# Designing a nanobody against IraM

The target is the anti-adapter protein IraM from Escherichia coli.

Target sequence: MKWIVIDTIIQPSCGISFSAIWGNMKMIIWYQSTIFLPPGSIFTPVKSGIILKDKEYPITIYNIAPFNKDLWSLLKSSQGCPP

Starting nanobody, numbered sequentially along the chain: QVQLVESGGGVVQPGRSLRLSCAASGSTSSIYEMGWYRQAPGKQRELVASIRVRSGSTNYADSVKGRFTISRDNSKNTMYLQMNSLKPEDTAVYYCYAIAISYYDSDYGELSYYWGQGTQVTVSS

Computed backbone of the complex, before any changes:
């Protein structure tokens, strides 16, 4: 079960990132991390975070949703913290 | 480390233009994205515009689309915000920001955030 990052938006005002990813389907994840996940990153989700390059990194996932083009555009243009 | 210095703010009449500058110094090769936030008195800080340094890809808040243009001078590590057709609701302190990435390898890295001191823009008749 590998997830591939398509794009990542970073919200510097609150330190939350939004990644569009491919898993079983296209999704958006909201998370907080000091690790940047650029387009093309491949990771495996686990209970406490992600496995990236055979190392576990703790991240806090706040939400996961099916990808929506209008939602993604809103995140890009508003860059506000998620609800 | 990255330092950001804004300039170009001022007082102008509605309908006029201003150009803001944000000069970056220090470890500037690590900068992934630069942009502008603004904050009016009593309001939350909001995104105005951003630019990805490598691709040149830009984003704008809906309230400024068609009026503001973000750009970057590749040779000077300086970002600009051209603000045309200014309105009283554009009155705010404008903050430059940068997101820097310290890559561990080609695939991922560590994020750092940098903010300028802010420059006042006042649109008043």
């Amino acid at each position: 079960m590998k997830w591939i990052v398509i794009d990542t938006i970073i919200q510097p005002s609150c330190g939350i990132s939004f990644s569009a990813i491919w898993g079983n389907m296209k999704m958006i994840i909201w998370y907080q991390s000091t690790i940047f996940l650029p387009p093309g990153s491949i990771f495996t989700p686990v209970k406490s975070g992600i496995i990236l390059k055979d190392k576990e990194y703790p991240i806090t996932i706040y939400n996961i949703a099916p990808f929506n083009k209008d939602l993604w555009s809103l995140l890009k243009s508003s860059q506000g913290c998620p609800p | 480390q990255v330092q950001l210095v804004e300039s170009g703010g001022g007082v102008v009449q509605p309908g006029r233009s201003l150009r803001l500058s944000c000069a970056a110094s220090g470890s500037t090769s690590s900068i992934y994205e630069m942009g502008w936030y603004r904050q009016a008195p009593g309001k939350q800080r909001e995104l105005v515009a951003s630019i990805r340094v490598r691709s040149g890809s830009t984003n704008y808040a809906d309230s400024v689309k068609g009026r503001f243009t973000i750009s970057r001078d590749n040779s000077k590590n300086t970002m600009y915000l051209q603000m045309n057709s200014l309105k009283p609701e554009d009155t705010a302190v404008y903050y430059c920001y940068a997101i820097a990435i310290s890559y561990y390898d080609s695939d991922y890295g560590e994020l750092s955030y940098y903010w300028g001191q802010g420059t006042q823009v006042t649109v008043s008749s």

All structures and binding effects here come from computation, and none is an experimental result.

## CDR3 and the neighboring CDR2

What happens if the starting nanobody takes D107Y and G109T, both in CDR3? It is predicted to bind worse. D107 forms a salt bridge with the target's K53, whereas an uncharged tyrosine only rests against it. G109 shares a backbone hydrogen bond with the target's F36, which threonine loses. The neighboring Y108 also gives up its contacts with target residues L52 and Y57. The starting design remains the running best.

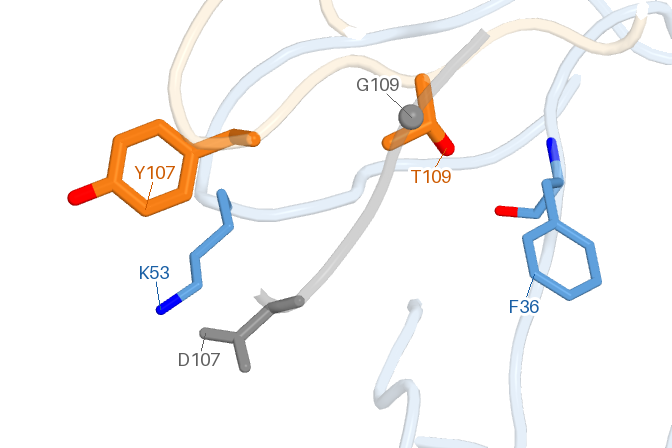
D107Y and G109T near target F36 and K53, with the old binder laid onto the new pose, old side chains in gray, new ones in orange and target residues in blue. Here and below, any dashes link polar atoms that lie close in one sampled model; the text goes by what most predictions agree on, which may be fewer bonds.

How do I99E and Y108L fare in the same loop? They are predicted to be very harmful. I99 lies against the target's I10 and P12, nonpolar company that should suit a charge poorly. Y108 covers target I35, L52 and Y57 and hydrogen-bonds to Y57, which leucine's side chain cannot do. With no reliable bound structure for this design, either replacement could be responsible.

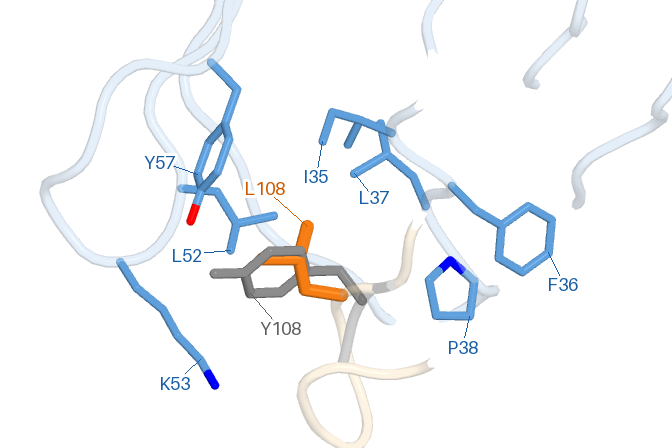
Y108L among target residues including I35, L52 and Y57.

What about Y104E with G109R? The pair is predicted to destabilize the complex. Y104 only grazes the target's I35, and glutamate finds no lasting partner. Arginine keeps the backbone bond to target F36 and reaches P38, but brings a positive charge near K53. The binder's D107 loses its salt bridge to that lysine, so the new charge may be disturbing a useful pairing.

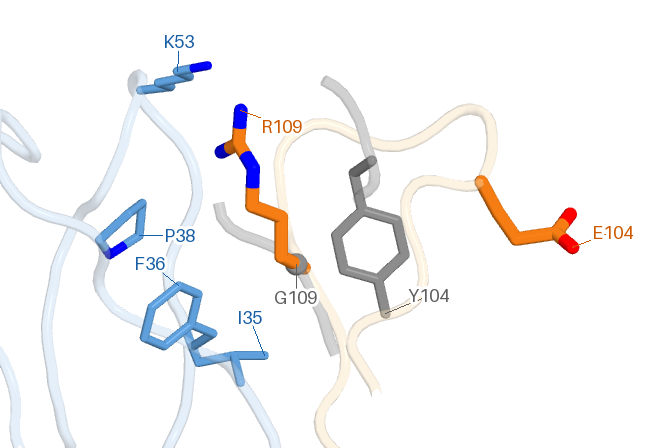
G109R and Y104E with target I35, F36, P38 and K53.

Suppose R52Y in CDR2 is combined with Y103L in CDR3? This design is predicted to bind far worse. R52 makes a salt bridge with the target's D7 and a hydrogen bond to the backbone of T8, while Y103 merely brushes target F36. Losing the charge pair is the likelier cause, although the model cannot place the new binder with confidence.

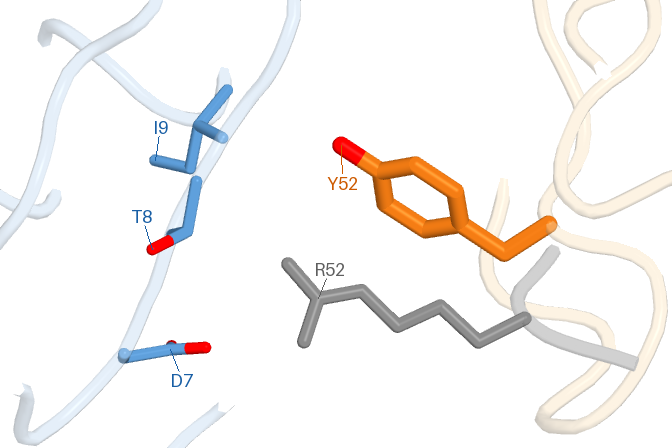
R52Y beside target D7, T8 and I9.

Where do I101A and L111V, both in CDR3, lead? They are predicted to destabilize the complex severely, leaving its arrangement uncertain. I101 and L111 both press on the target's F36, and L111 also forms a backbone hydrogen bond with target T34. Shortening both side chains plausibly leaves the F36 ring poorly covered.

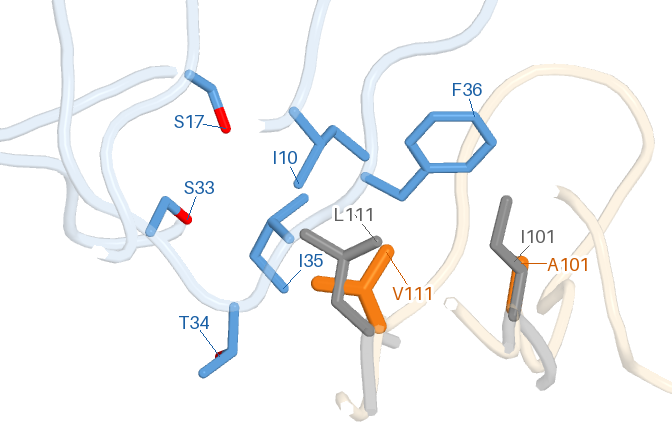
L111V and I101A near target I10, T34 and F36.

## CDR2 and the flanks of CDR3

What follows from N59V in CDR2 and I99N in CDR3? The combination is predicted to be very harmful, and no dependable structure emerges. N59 rests on the target's K76, and the short, branched valine may fit there less well. Asparagine at 99 would set a polar amide against target I10 and P12, where isoleucine offers a matching hydrocarbon surface.

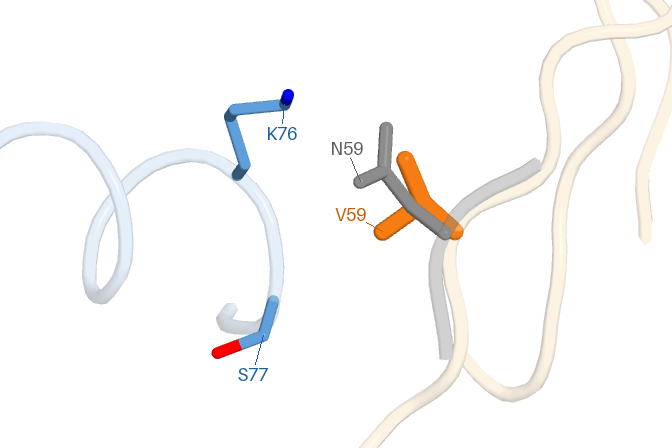
N59V next to target K76 and S77.

How does CDR3 respond to G109S and Y113L? Binding is predicted to be much worse, with no settled placement on the target. Y113 spreads its ring across target I10, P12 and G15, a span leucine may not cover. Serine adds a side chain where the binder's backbone bonds to target F36, perhaps restricting a shape that glycine adopts easily.

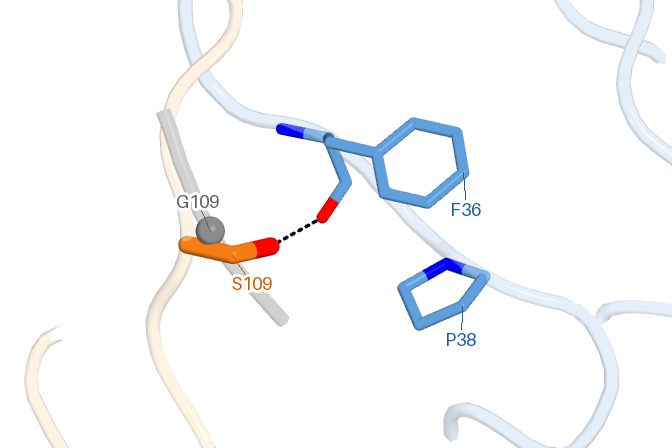
G109S beside target F36 and P38.

What do two aspartates in CDR2, S50D and N59D, bring? They are predicted to destabilize the complex greatly. S50 skims the target's Q79 and N59 lies on K76, so one might expect a negative charge to be welcome near that lysine. Yet the model finds no convincing complex, and the old contacts do not explain why.

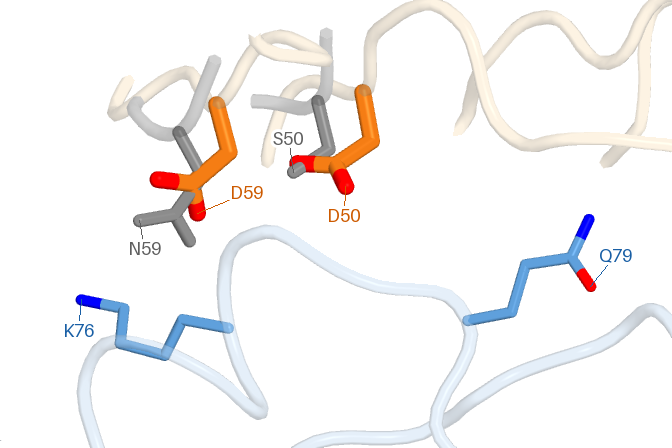
N59D and S50D near target K76 and Q79.

And N59W in CDR2 with L111K in CDR3? This design is predicted to bind better. The broad tryptophan ring lies on both K76 and S77 of the target, where asparagine meets only K76. The binder's E33 also gains a salt bridge to K76.

Lysine at 111 keeps leucine's contact with target F36 and the backbone bond to T34. It adds packing on target I10 and hydrogen bonds to S17 and the backbone of S33. Its hydrocarbon stem seems to do leucine's job while its charged tip reaches polar partners. The credit cannot be divided between the replacements, and both carry forward in the new running best.

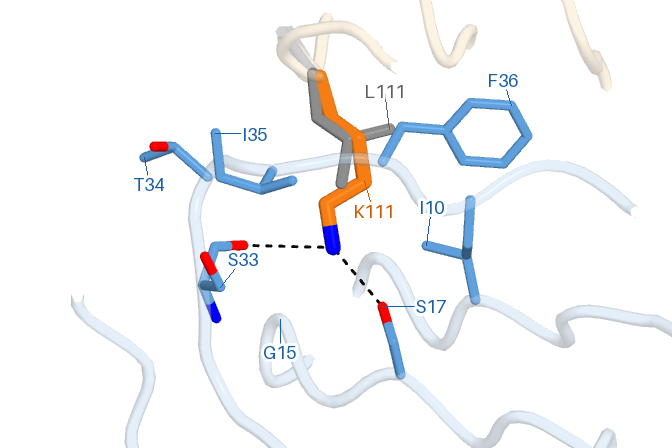
L111K with target I10, S17, S33, T34 and F36.

## Aromatic side chains across the interface

What do I99L and Y108G in CDR3 do to this running best? They are predicted to be highly harmful. Glycine removes the whole side chain that lies on target L52, K53 and Y57. Leucine keeps position 99 nonpolar but changes the shape offered to target I10 and P12. The missing ring is the more obvious suspect, though there is no trustworthy structure to check.

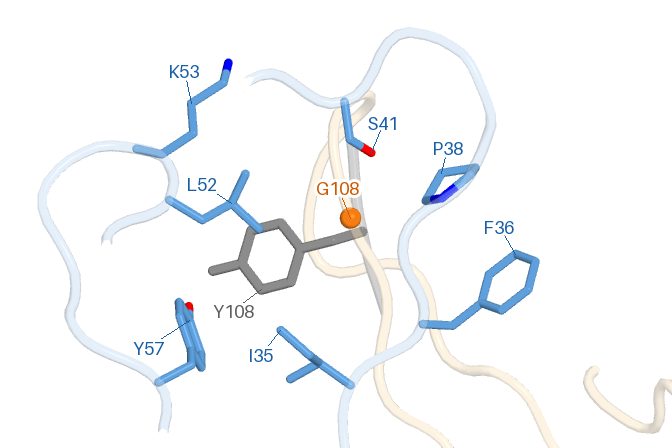
Y108G near target residues including L52, K53 and Y57.

How about Y32S in CDR1 with D107F in CDR3? The nanobody is predicted to bind far worse, and its position becomes uncertain. Serine is probably too small to replace Y32 against the target's F36. Phenylalanine, like the earlier tyrosine at 107, has no charge to pair with target K53.

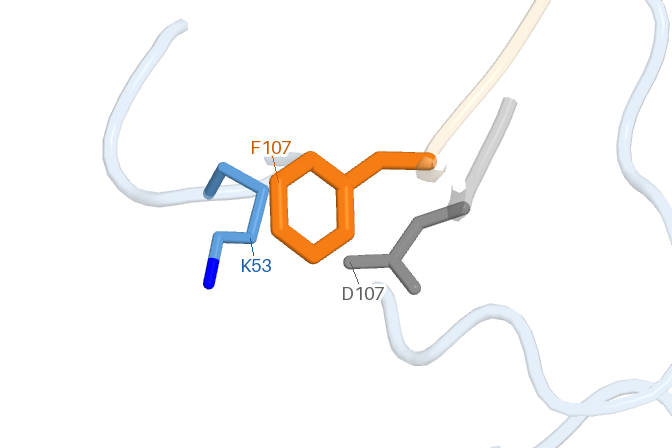
D107F beside target K53.

What comes of R52I in CDR2 and Y113N in CDR3? Together they are predicted to destabilize the complex sharply. Isoleucine loses arginine's links to target D7 and T8 and makes no steady contact in return. Asparagine still meets target P12 and even hydrogen-bonds to its backbone, but gives up I10 and G15. The binder's K111 also slips off target F36. One new hydrogen bond appears to be poor compensation for these losses.

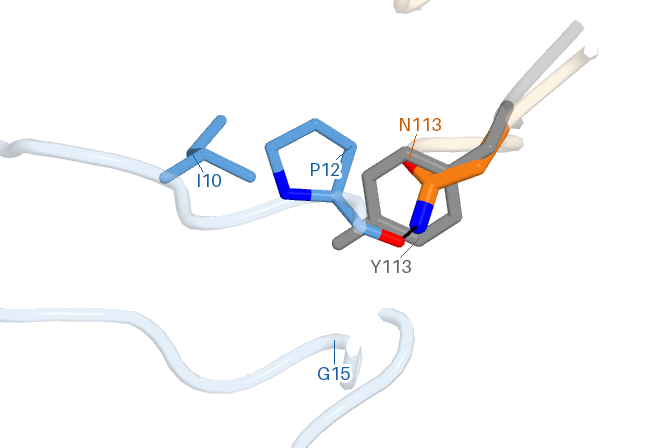
Y113N with target I10, P12 and G15.

What if CDR2 takes W59F and CDR3 takes Y97L? The exchange is predicted to be very harmful. Both smaller side chains keep their target partners, K76 and S77 for position 59 and P12 for position 97. The losses appear nearby: the binder's E33 drops its salt bridge to target K76, and framework residue Y37 loses its hydrogen bond to target Q11 and its contact with S13. The larger rings may help hold their neighbors in place.

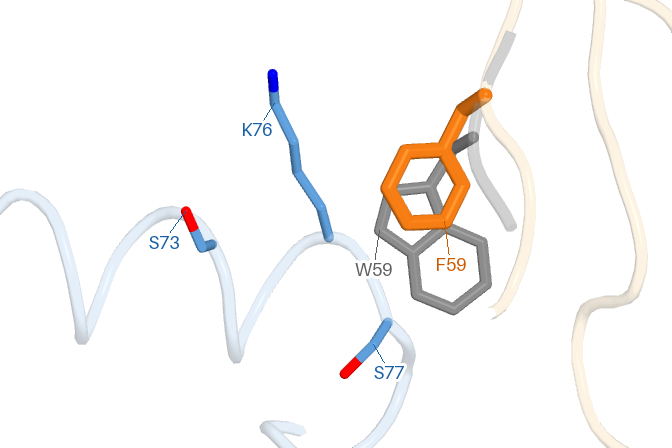
W59F near target S73, K76 and S77.

## CDR3 around the target's F36

Where do Y103F and E110I take the design? They are predicted to stabilize the complex. Y103 lies on the target's F36, and phenylalanine, without the hydroxyl, covers P38 as well. Position 110 only skims target T34 and I35 before and after, so contacts say little about its role, though shedding a charge beside this partly nonpolar stretch may help. The gain comes even as the binder's Y108 loses its hydrogen bond to target Y57. Both replacements join the running best, their separate effects unknown.

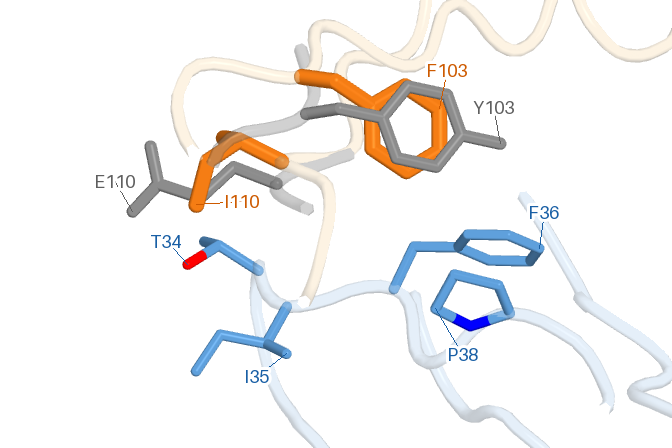
Y103F and E110I along target T34, I35, F36 and P38.

What is the effect of adjacent leucines, G109L and I110L? Binding is predicted to be far worse, and the model yields no reliable arrangement. I110 has only glancing contact with the target, while G109 supplies the backbone bond to target F36. That points tentatively to position 109, where a side chain may crowd the loop or alter its shape.

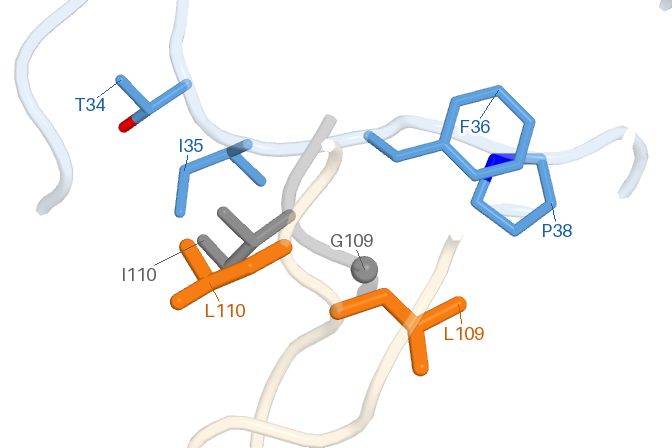
G109L and I110L near target T34, I35, F36 and P38.

How do I101L and Y113Q compare with the running best? They are predicted to be severely harmful. Leucine changes the branching of a side chain that rests on target F36, and glutamine puts a flexible polar chain where a flat ring covers target I10, P12 and G15. The lost ring may matter more, but the structure is too uncertain to tell.

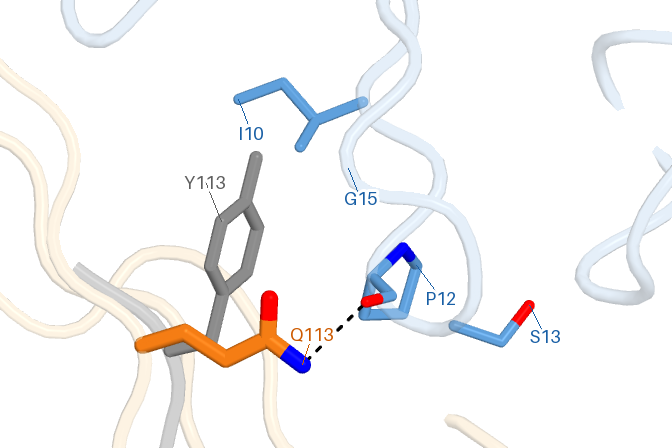
Y113Q beside target I10, P12, S13 and G15.

What happens with I110E and Y113L? This design is predicted to bind much worse. The restored glutamate now rests against target T34, but leucine retains only P12 from tyrosine's target partners. The binder's I99 also leaves target P12 and K111 leaves F36, despite some hydrogen bonds gained elsewhere. Since earlier running bests carry E110, suspicion falls mainly on the loss of the tyrosine.

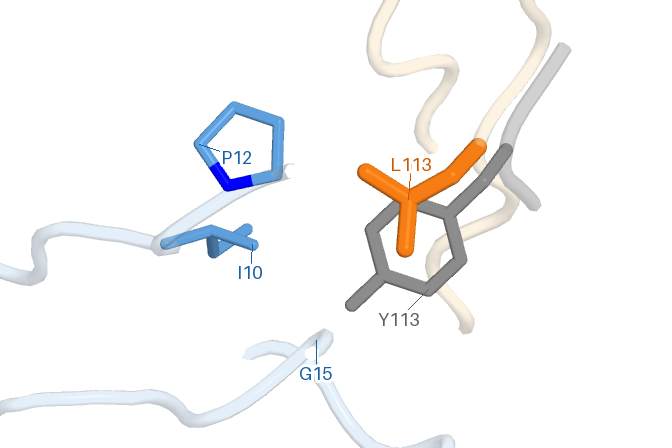
Y113L with target I10, P12 and G15.

And what of D107I with G109M? The pair is predicted to destabilize the complex heavily, with no credible bound structure. Isoleucine cannot keep the salt bridge to target K53, and methionine adds bulk where the binder's backbone meets target F36. Neither replacement is kept.

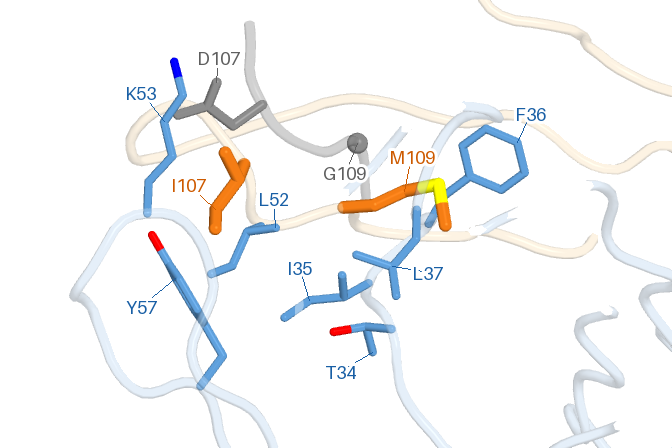
D107I and G109M near target F36, L52, K53 and Y57, with the variant laid onto the earlier design's pose.

## What IraM asks of a binder

The best design overall carries N59W, Y103F, E110I and L111K. It is predicted to bind far better than the starting nanobody, and its interface is modelled with confidence.

Its sequence is: QVQLVESGGGVVQPGRSLRLSCAASGSTSSIYEMGWYRQAPGKQRELVASIRVRSGSTWYADSVKGRFTISRDNSKNTMYLQMNSLKPEDTAVYYCYAIAISFYDSDYGIKSYYWGQGTQVTVSS

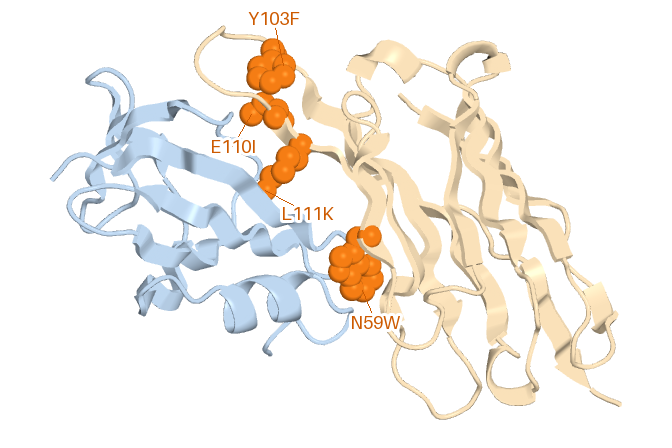
The whole final complex, with the target in pale blue, the binder in pale orange and side chains that differ from the start as orange spheres.

Because the replacements come in pairs, the preferences of single positions are inferences. The predictions favor broad nonpolar coverage of the target's I10, P12 and F36. On the binder, Y97, I99, Y113 and the framework's Y37 and W115 gather around target P12, while Y32, I101 and F103 surround target F36. Y108 lays another ring against target I35, L52 and Y57, and W59 presents a large one to K76 and S77.

They also favor charges with specific partners: the binder's R52 for target D7, D107 for target K53, and K111 reaching target S17 and the S33 backbone. Glycine is favored at binder position 109, where the backbone bonds to target F36, and isoleucine is at least accommodated at 110.

The changes to avoid, by these predictions, are shrinking the interface's aromatic side chains, replacing the isoleucines at binder positions 99 and 101, removing the charges at 52 and 107, and adding a side chain at 109.